User: Which surface does this minibinder cover on its target, a COX assembly mitochondrial protein from flowering plants?

Target: MHPPLTLHRHPLCADIIEEFQKCHTDHPLGKFLGQCTDLKIKLDRCFRQEKAIKRKANFEQSKKLKERLQAYRKETADL

Starting binder: GLYYYFLEQLNSAAYRILEYLEENHEDDDDKYDKVETYYEVYASVLEEIINSGKYSEEELSEIVAEFISELLEIPYEDD

Folding the sequences together gives this model.
Amino acid sequence: MHPPLTLHRHPLCADIIEEFQKCHTDHPLGKFLGQCTDLKIKLDRCFRQEKAIKRKANFEQSKKLKERLQAYRKETADL
Amino acid sequence: GLYYYFLEQLNSAAYRILEYLEENHEDDDDKYDKVETYYEVYASVLEEIINSGKYSEEELSEIVAEFISELLEIPYEDD
Repeated sequence: MHPPLTLHRHPLCADIIEEFQKCHTDHPLGKFLGQCTDLKIKLDRCFRQEKAIKRKANFEQSKKLKERLQAYRKETADL
Repeated sequence: GLYYYFLEQLNSAAYRILEYLEENHEDDDDKYDKVETYYEVYASVLEEIINSGKYSEEELSEIVAEFISELLEIPYEDD
């Protein structure tokens, strides 16, 4: 068995992804019996959390850029 | 072989779904990430259960059809 490449792309969610994989390996027809549904929900929540963290980081970078541009504008405003 | 035969079906479904998400300007990375993750997990599970020898070709076909059904639902999920 080799692990899915997605574990490296989503380290925050790697444990949940591994549980999701194991559940489907153990219960490959589990949708009929409702097996892996809770893990799908947890994975959905984890991907949303990951996106929120990425959005926050992007916002902070944009804020730092804006602050640098405002400082430059003040420096040149008397010209 | 048998793994390649079924994997091609999963791969074709995943590619079509990813193309759909890209063409519709899905800025929401969680659906795109979900399709990639489900596909990679399902491909890994498929390899493992085929190598286990526990399932007939008919059962494997049912399992793959269920995996494809799960993938096809992702673009239409409500947030």

Reply: It covers the N-terminal loop, a helical face including Phe20, His24 and Phe47, and the loop bearing Pro28 and Leu29. All structures and outcomes here are computed, not measured. Mutated residues are the binder's, and their partners are the target's.

User: The first trial makes Thr37→Ile, Val41→Glu and Glu66→Ala. Thr37 hydrogen-bonds to Thr6, Val41 contacts Phe20 and Gln21, and Glu66 pairs with Lys31. Does this variant bind less well than the start?

Reply: Yes, far less well in the prediction, with no reliable pose. A charge against greasy Phe20 may be costly.

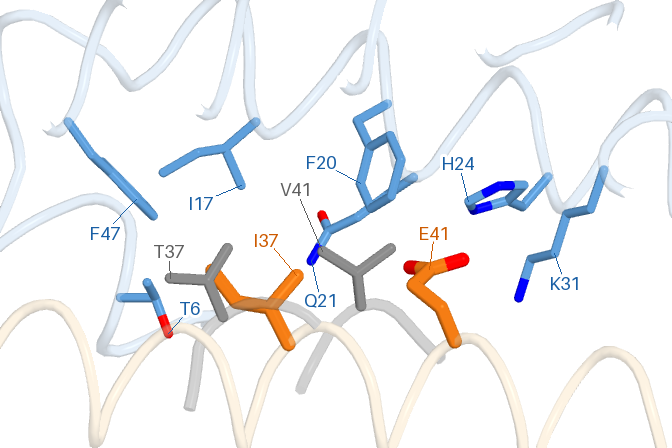
Thr37→Ile and Val41→Glu near Thr6 and Phe20, with old side chains gray, new ones orange and target residues blue. Here and below, any dashes link polar atoms that lie close in one sampled model; the text counts only contacts that most of the models share.

User: How does Glu36→Phe, Glu40→Ala and Glu47→Leu compare? Glu36 and Glu40 pair with Arg9, Glu40 also hydrogen-bonds to the Leu5 and Thr6 backbone, and Glu47 grazes His2.

Reply: Predicted affinity falls far short. Phe36 and Ala40 only brush the loop, and Leu47 has no steady partner. Losing both salt bridges probably contributes.

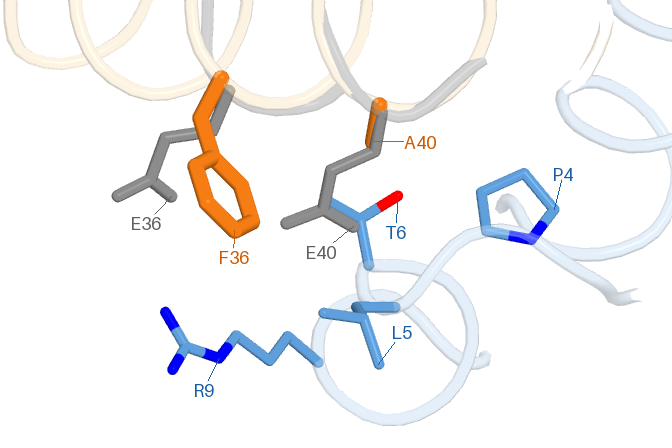
Glu40→Ala and Glu36→Phe beside Thr6 and Arg9.

User: Asp33 touches His10, Phe67 skims His24 and Pro28, and Glu70 pairs with Lys40. Is Asp33→Gln, Phe67→Tyr and Glu70→Tyr better, worse or the same?

Reply: Far worse, as modelled. Gln33 and Tyr67 keep similar contacts, while Tyr70 meets Lys40 without a complementary charge, a possible cause.

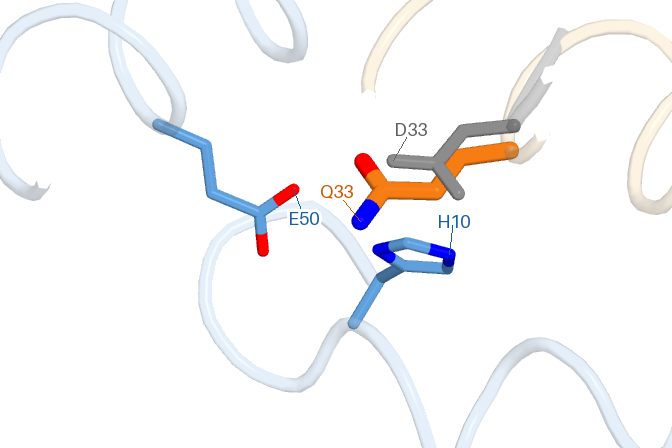
Asp33→Gln near His10 and Glu50.

User: Tyr38 rests on Phe20, and Val45 on Gln21, His24 and Thr25. Do Tyr38→Leu and Val45→Leu weaken binding?

Reply: Yes, greatly, the prediction says, and no dependable pose emerges. Leucine is hydrophobic too, so shape may matter here.

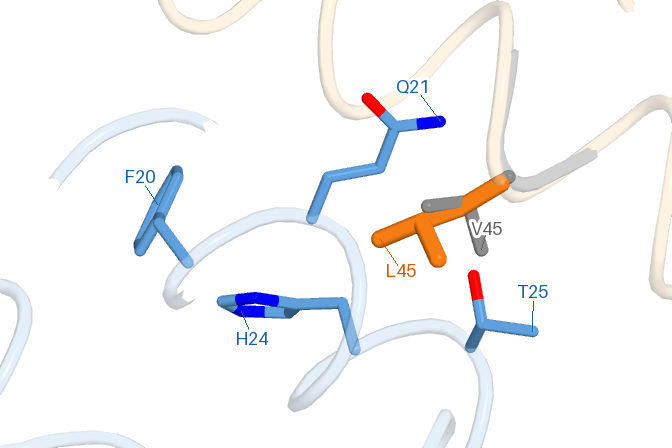
Val45→Leu, laid onto the earlier pose, near Gln21, His24 and Thr25.

User: How does Glu40→Asp with Ile63→Asp compare? Glu40 holds the N-terminal loop, and Ile63 lies against Pro28 and Leu29.

Reply: It is predicted to fall far short, with no trustworthy pose. Asp40 has less reach, and Asp63 would put charge on a nonpolar patch; either could hurt.

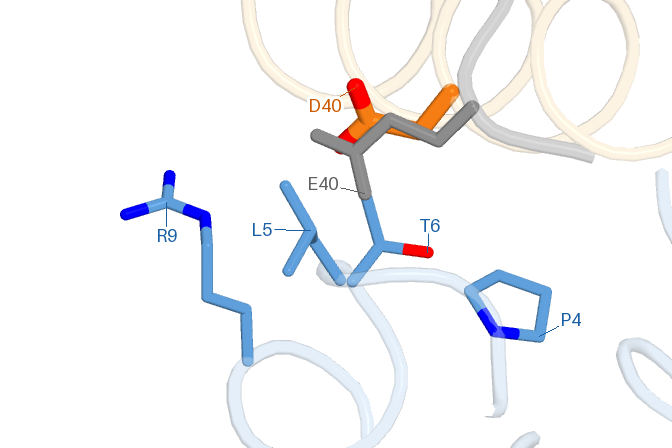
Glu40→Asp beside Leu5, Thr6 and Arg9.

User: Glu40→Lys and Glu70→Lys reverse the charges facing Arg9 and Lys40. Better, worse or the same?

Reply: Far worse by prediction, and the placement is uncertain. Both attractions plausibly become repulsions.

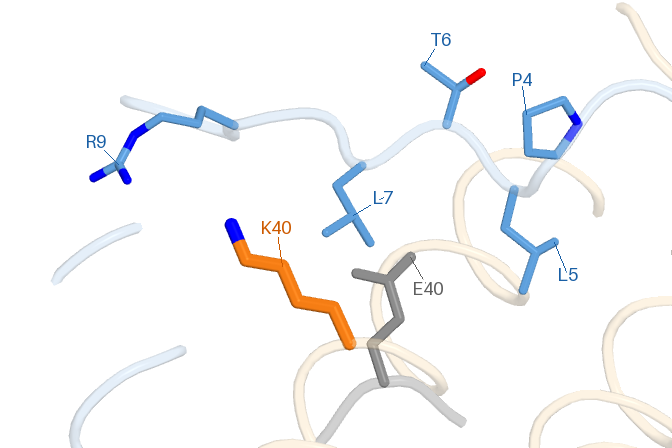
Glu40→Lys near Thr6 and Arg9.

User: Tyr42 touches His24, and Tyr55 touches Pro28. Does Tyr42→Leu with Tyr55→Leu bind less well?

Reply: Yes, computed binding is much weaker, without a settled pose. Flat aromatic faces may suit those target rings better than leucine does.

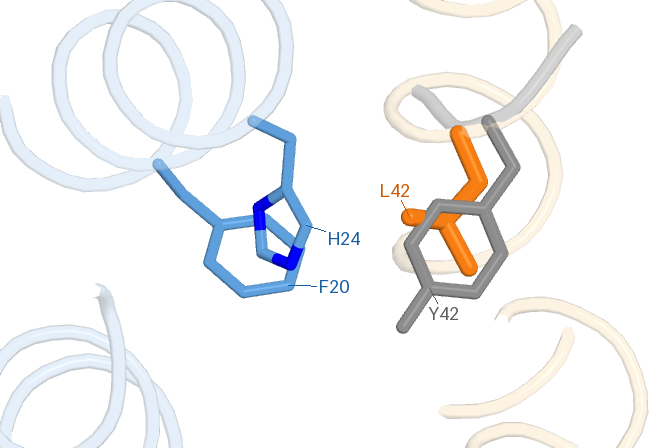
Tyr42→Leu, laid onto the earlier pose, near Phe20 and His24.

User: How about Glu40→Leu and Ile63→Leu, at the contacts with the N-terminal loop and with Pro28 and Leu29?

Reply: Expected affinity drops sharply, and no convincing pose forms. Every Glu40 replacement accompanies a large loss, suggesting its length and charge both matter in the starting design, though it never changes alone.

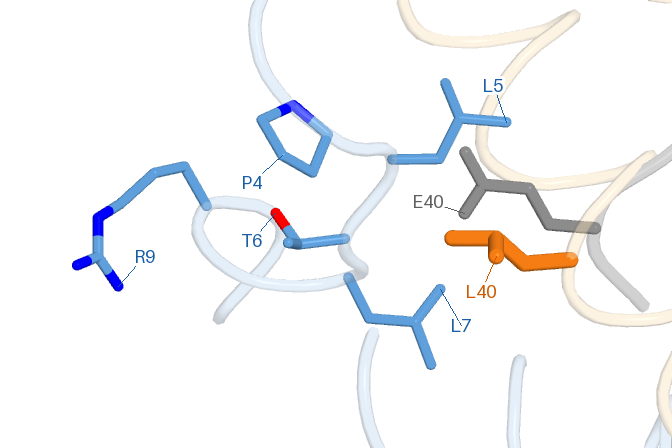
Glu40→Leu beside Leu5, Thr6 and Arg9.

User: Is Val45→Ile, Ile63→Val and Glu70→Asp better, worse or the same? The originals meet the His24 region, the Pro28 loop and Lys40, respectively.

Reply: Worse, as predicted. Ile45 loses Thr25, Val63 loses Leu29, and Asp70 touches Lys40 without a salt bridge. These small losses may add up.

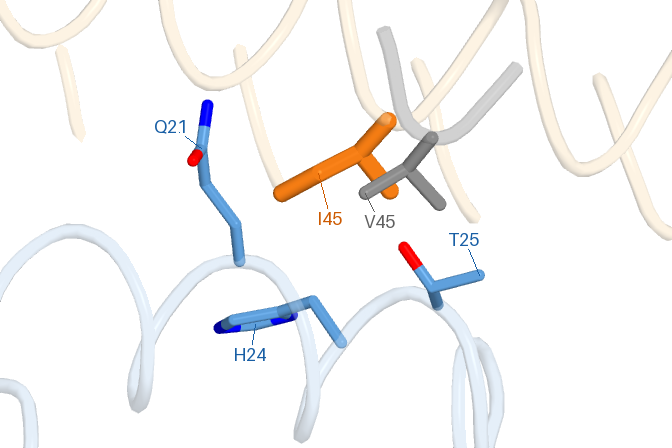
Val45→Ile near Gln21, His24 and Thr25.

User: Glu48 touches Thr25, Glu62 grazes Leu29, and Ile63 covers Pro28 and Leu29. Do Glu48→Lys, Glu62→His and Ile63→Gln weaken binding?

Reply: Yes, in the model. Lys48 turns to Met1, and His62 still only grazes Leu29. Gln63 hydrogen-bonds to Leu29's backbone but leaves Pro28, perhaps a poor trade for nonpolar packing.

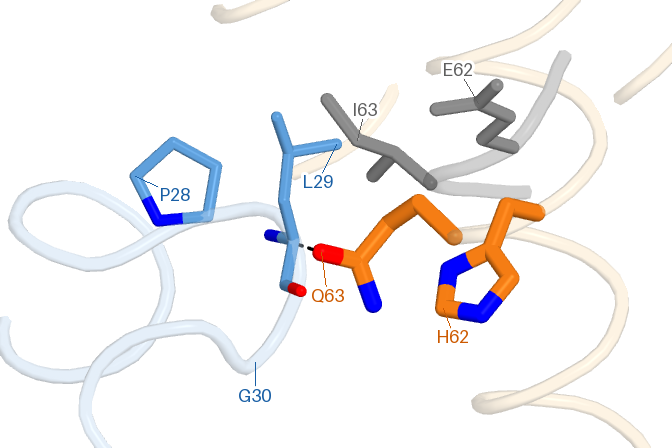
Ile63→Gln and Glu62→His by Pro28 and Leu29.

User: How does Ile49→Phe with Asp79→Glu compare? Ile49 only skims Thr25 and Pro28, and Asp79 skims Arg48.

Reply: Its predicted affinity falls short. Phe49 settles against Thr25 and Pro28, but the binder's Glu48 loses Thr25, and Glu79 has no steady partner. The ring may crowd its neighbour.

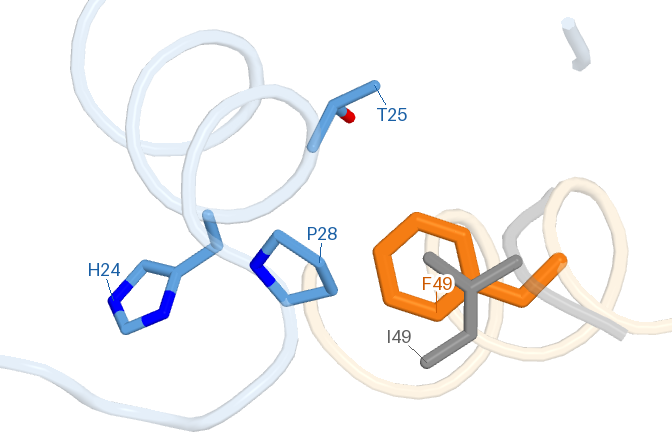
Ile49→Phe near Thr25 and Pro28.

User: Asp28 brushes Lys51, and Ile63 meets Pro28 and Leu29. Is Asp28→Pro with Ile63→Val better, worse or the same?

Reply: About the same, as computed, so the start remains the best design so far. The new proline makes no lasting contact. Val63 keeps both partners this time, suggesting a smaller branched side chain can serve.

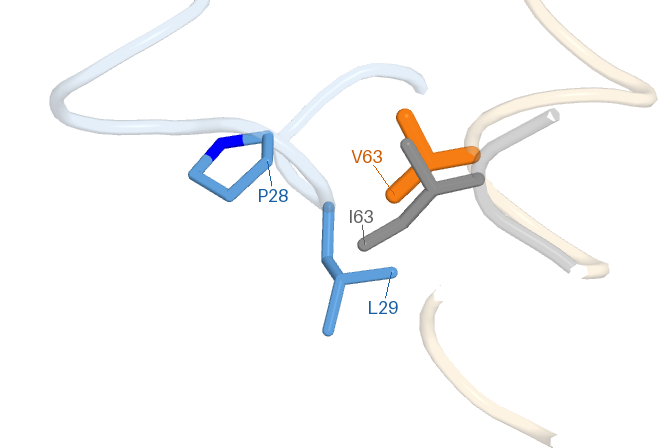
Ile63→Val against the target's Pro28 and Leu29.

User: Thr37 contacts Thr6, Ile17 and Phe47, Glu66 pairs with Lys31, and Asp79 grazes Arg48. Do Thr37→Ser, Glu66→Ser and Asp79→Asn weaken binding?

Reply: Yes, by prediction, and the pose shifts. Ser37 hydrogen-bonds to His10 and keeps Phe47, while Asn79 changes little. The salt bridges from the binder's positions 66 and 70 disappear, which may explain the decline.

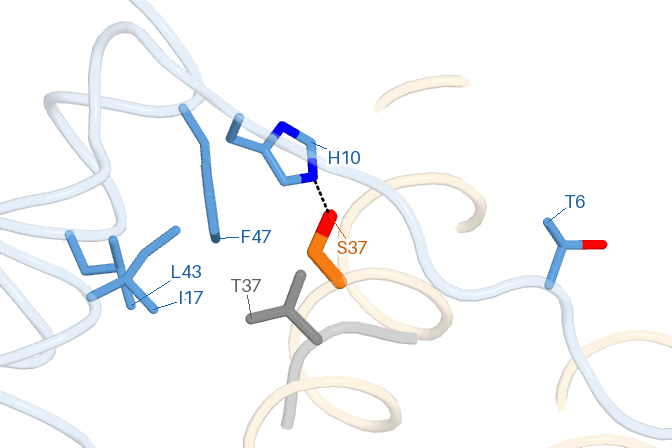
Thr37→Ser near Thr6, His10 and Phe47.

User: How does Asp33→Glu, Thr37→Ser and Val41→Ile compare? Asp33 touches His10 near the like-charged Glu50, Thr37 bonds to Thr6, and Val41 meets Phe20 and Gln21.

Reply: It outperforms the start in the prediction, and all three mutations carry forward. Glu33 pairs with Lys51, Ser37 bonds to His10, and Ile41 adds Thr6 and Ile17 to its contacts. The binder's Tyr38 gains Leu43, Asp44 and Phe47, while its Glu40 loosens on the loop. Since Ser37 and those Tyr38 contacts also appear in the previous trial, the new charge pair and fuller packing are likelier causes, though neither is isolated.

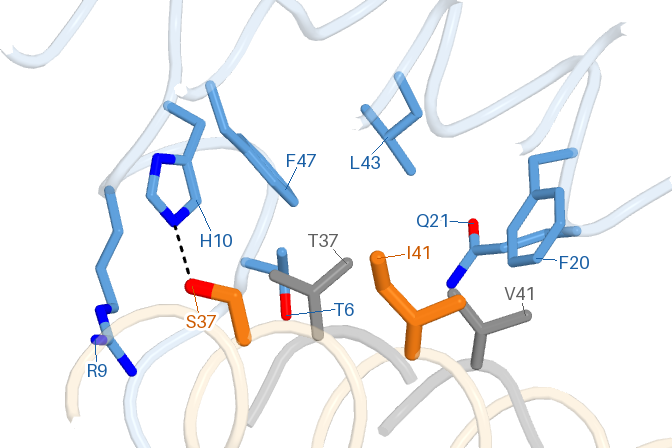
Thr37→Ser and Val41→Ile near His10, Phe20 and Gln21.

User: Neither Gly1 nor Glu47 now has a steady partner. Is Gly1→Ser with Glu47→Arg better, worse or the same as the best design so far?

Reply: Better, as modelled, and both carry forward. Neither new residue holds the target, so direct contacts do not explain it. The binder's Tyr15 gains His2, Pro3 and Leu5, possibly an indirect benefit, although its Glu36 loses the Arg9 salt bridge.

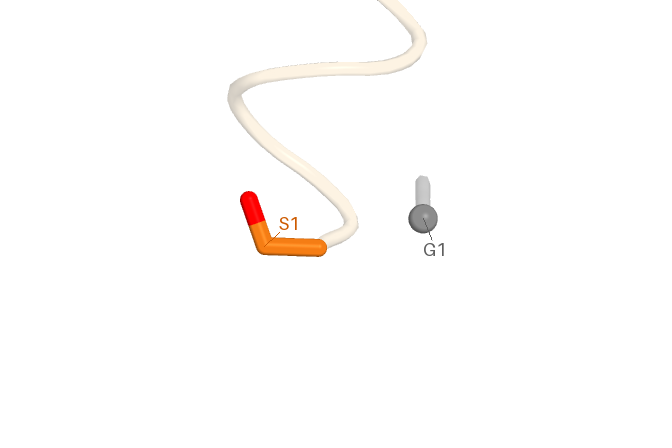
Gly1→Ser, with no target residue close enough to draw.

User: Val45 meets Gln21 and His24, while Ile50 and Pro75 have no steady partners. Do Val45→Ile, Ile50→Val and Pro75→Ala weaken binding?

Reply: Yes, predicted binding is below the best design so far. The mutated positions keep their contact patterns, but the binder's Tyr15 leaves the N-terminal loop, which may be the cost.

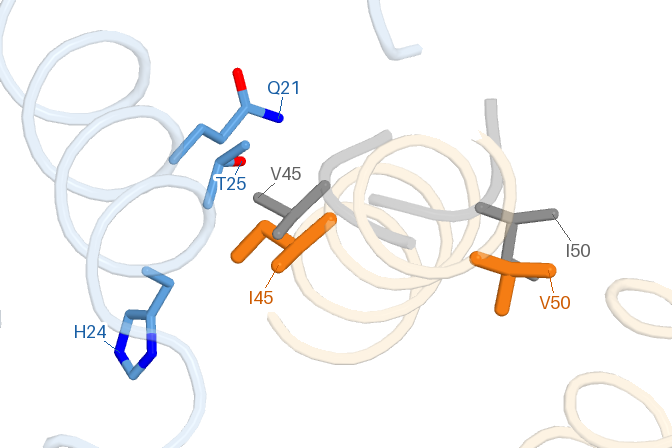
Val45→Ile and Ile50→Val, with Gln21, His24 and Thr25 drawn.

User: How does Ser44→Ala, Val45→Ile and Pro75→Ala compare? Ser44 grazes Gln21, Val45 meets Gln21 and His24, and Pro75 lacks a partner.

Reply: It falls short in computed affinity. Local contacts hardly change, but the binder's Tyr15 loses Leu5 and its Glu19 loses His2. Ile45 might disturb the fit, but Ala75 is also common to both trials.

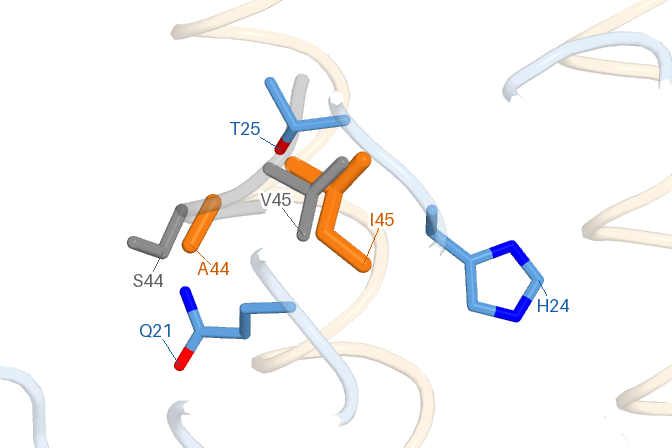
Val45→Ile and Ser44→Ala near Gln21 and His24.

User: Asp30 pairs with Arg55, Glu33 pairs with Lys51, and Glu77 sits near the like-charged Asp44. Is Asp30→Leu, Glu33→Gln and Glu77→Lys better, worse or the same?

Reply: Worse, by prediction, with a shifted pose. Leu30 meets Phe47 and Arg48, Gln33 touches His10, and Lys77 lands near another like charge, Lys40. Losing the two original salt bridges and the loop contacts of the binder's Tyr15 probably outweighs the gains.

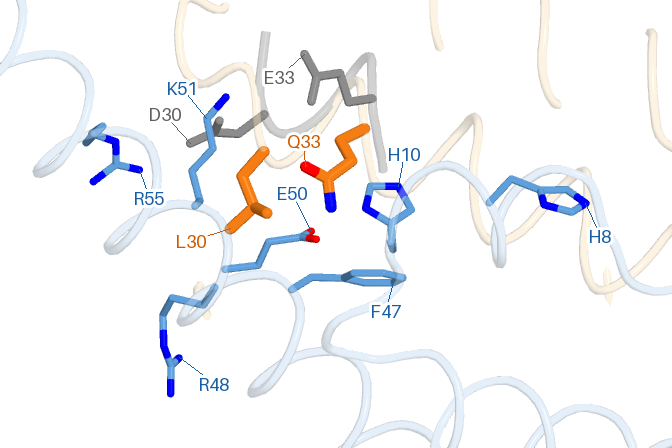
Asp30→Leu and Glu33→Gln near Phe47, Lys51 and Arg55.

User: Which design is best overall?

Reply: The one carrying Gly1→Ser, Asp33→Glu, Thr37→Ser, Val41→Ile and Glu47→Arg. It is predicted to bind far better than the start, with a confidently modelled interface.

Final binder: SLYYYFLEQLNSAAYRILEYLEENHEDDDDKYEKVESYYEIYASVLREIINSGKYSEEELSEIVAEFISELLEIPYEDD

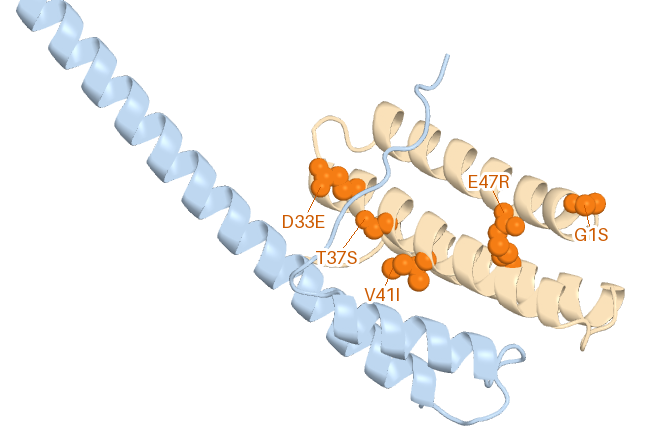
The final complex, with the target pale blue, the binder pale orange and changed side chains as orange spheres.

User: What does this target want from a binder?

Reply: The predictions favor a nonpolar centre: the binder's Tyr38, Ile41 and Tyr42 around the target's Phe20, and compact Val45 against Gln21 and His24. The target's Pro28 and Leu29 suit an aromatic at binder position 55 and isoleucine or valine at 63.

Around that centre, they favor acidic binder residues at 30, 33 and 70, facing Arg55, Lys51 and Lys40, and the binder's Lys34 opposite Asp44. The target's N-terminal loop is held by the binder's Tyr15, Glu19, Glu36, Ser37 and Glu40, mixing hydrogen bonds with packing.

They disfavor charge at binder positions 41 and 63, extra bulk at 45 or 49, leucine replacing the interface tyrosines, and giving up Glu40 or Glu70. Because mutations always come in groups, each of these preferences is an inference.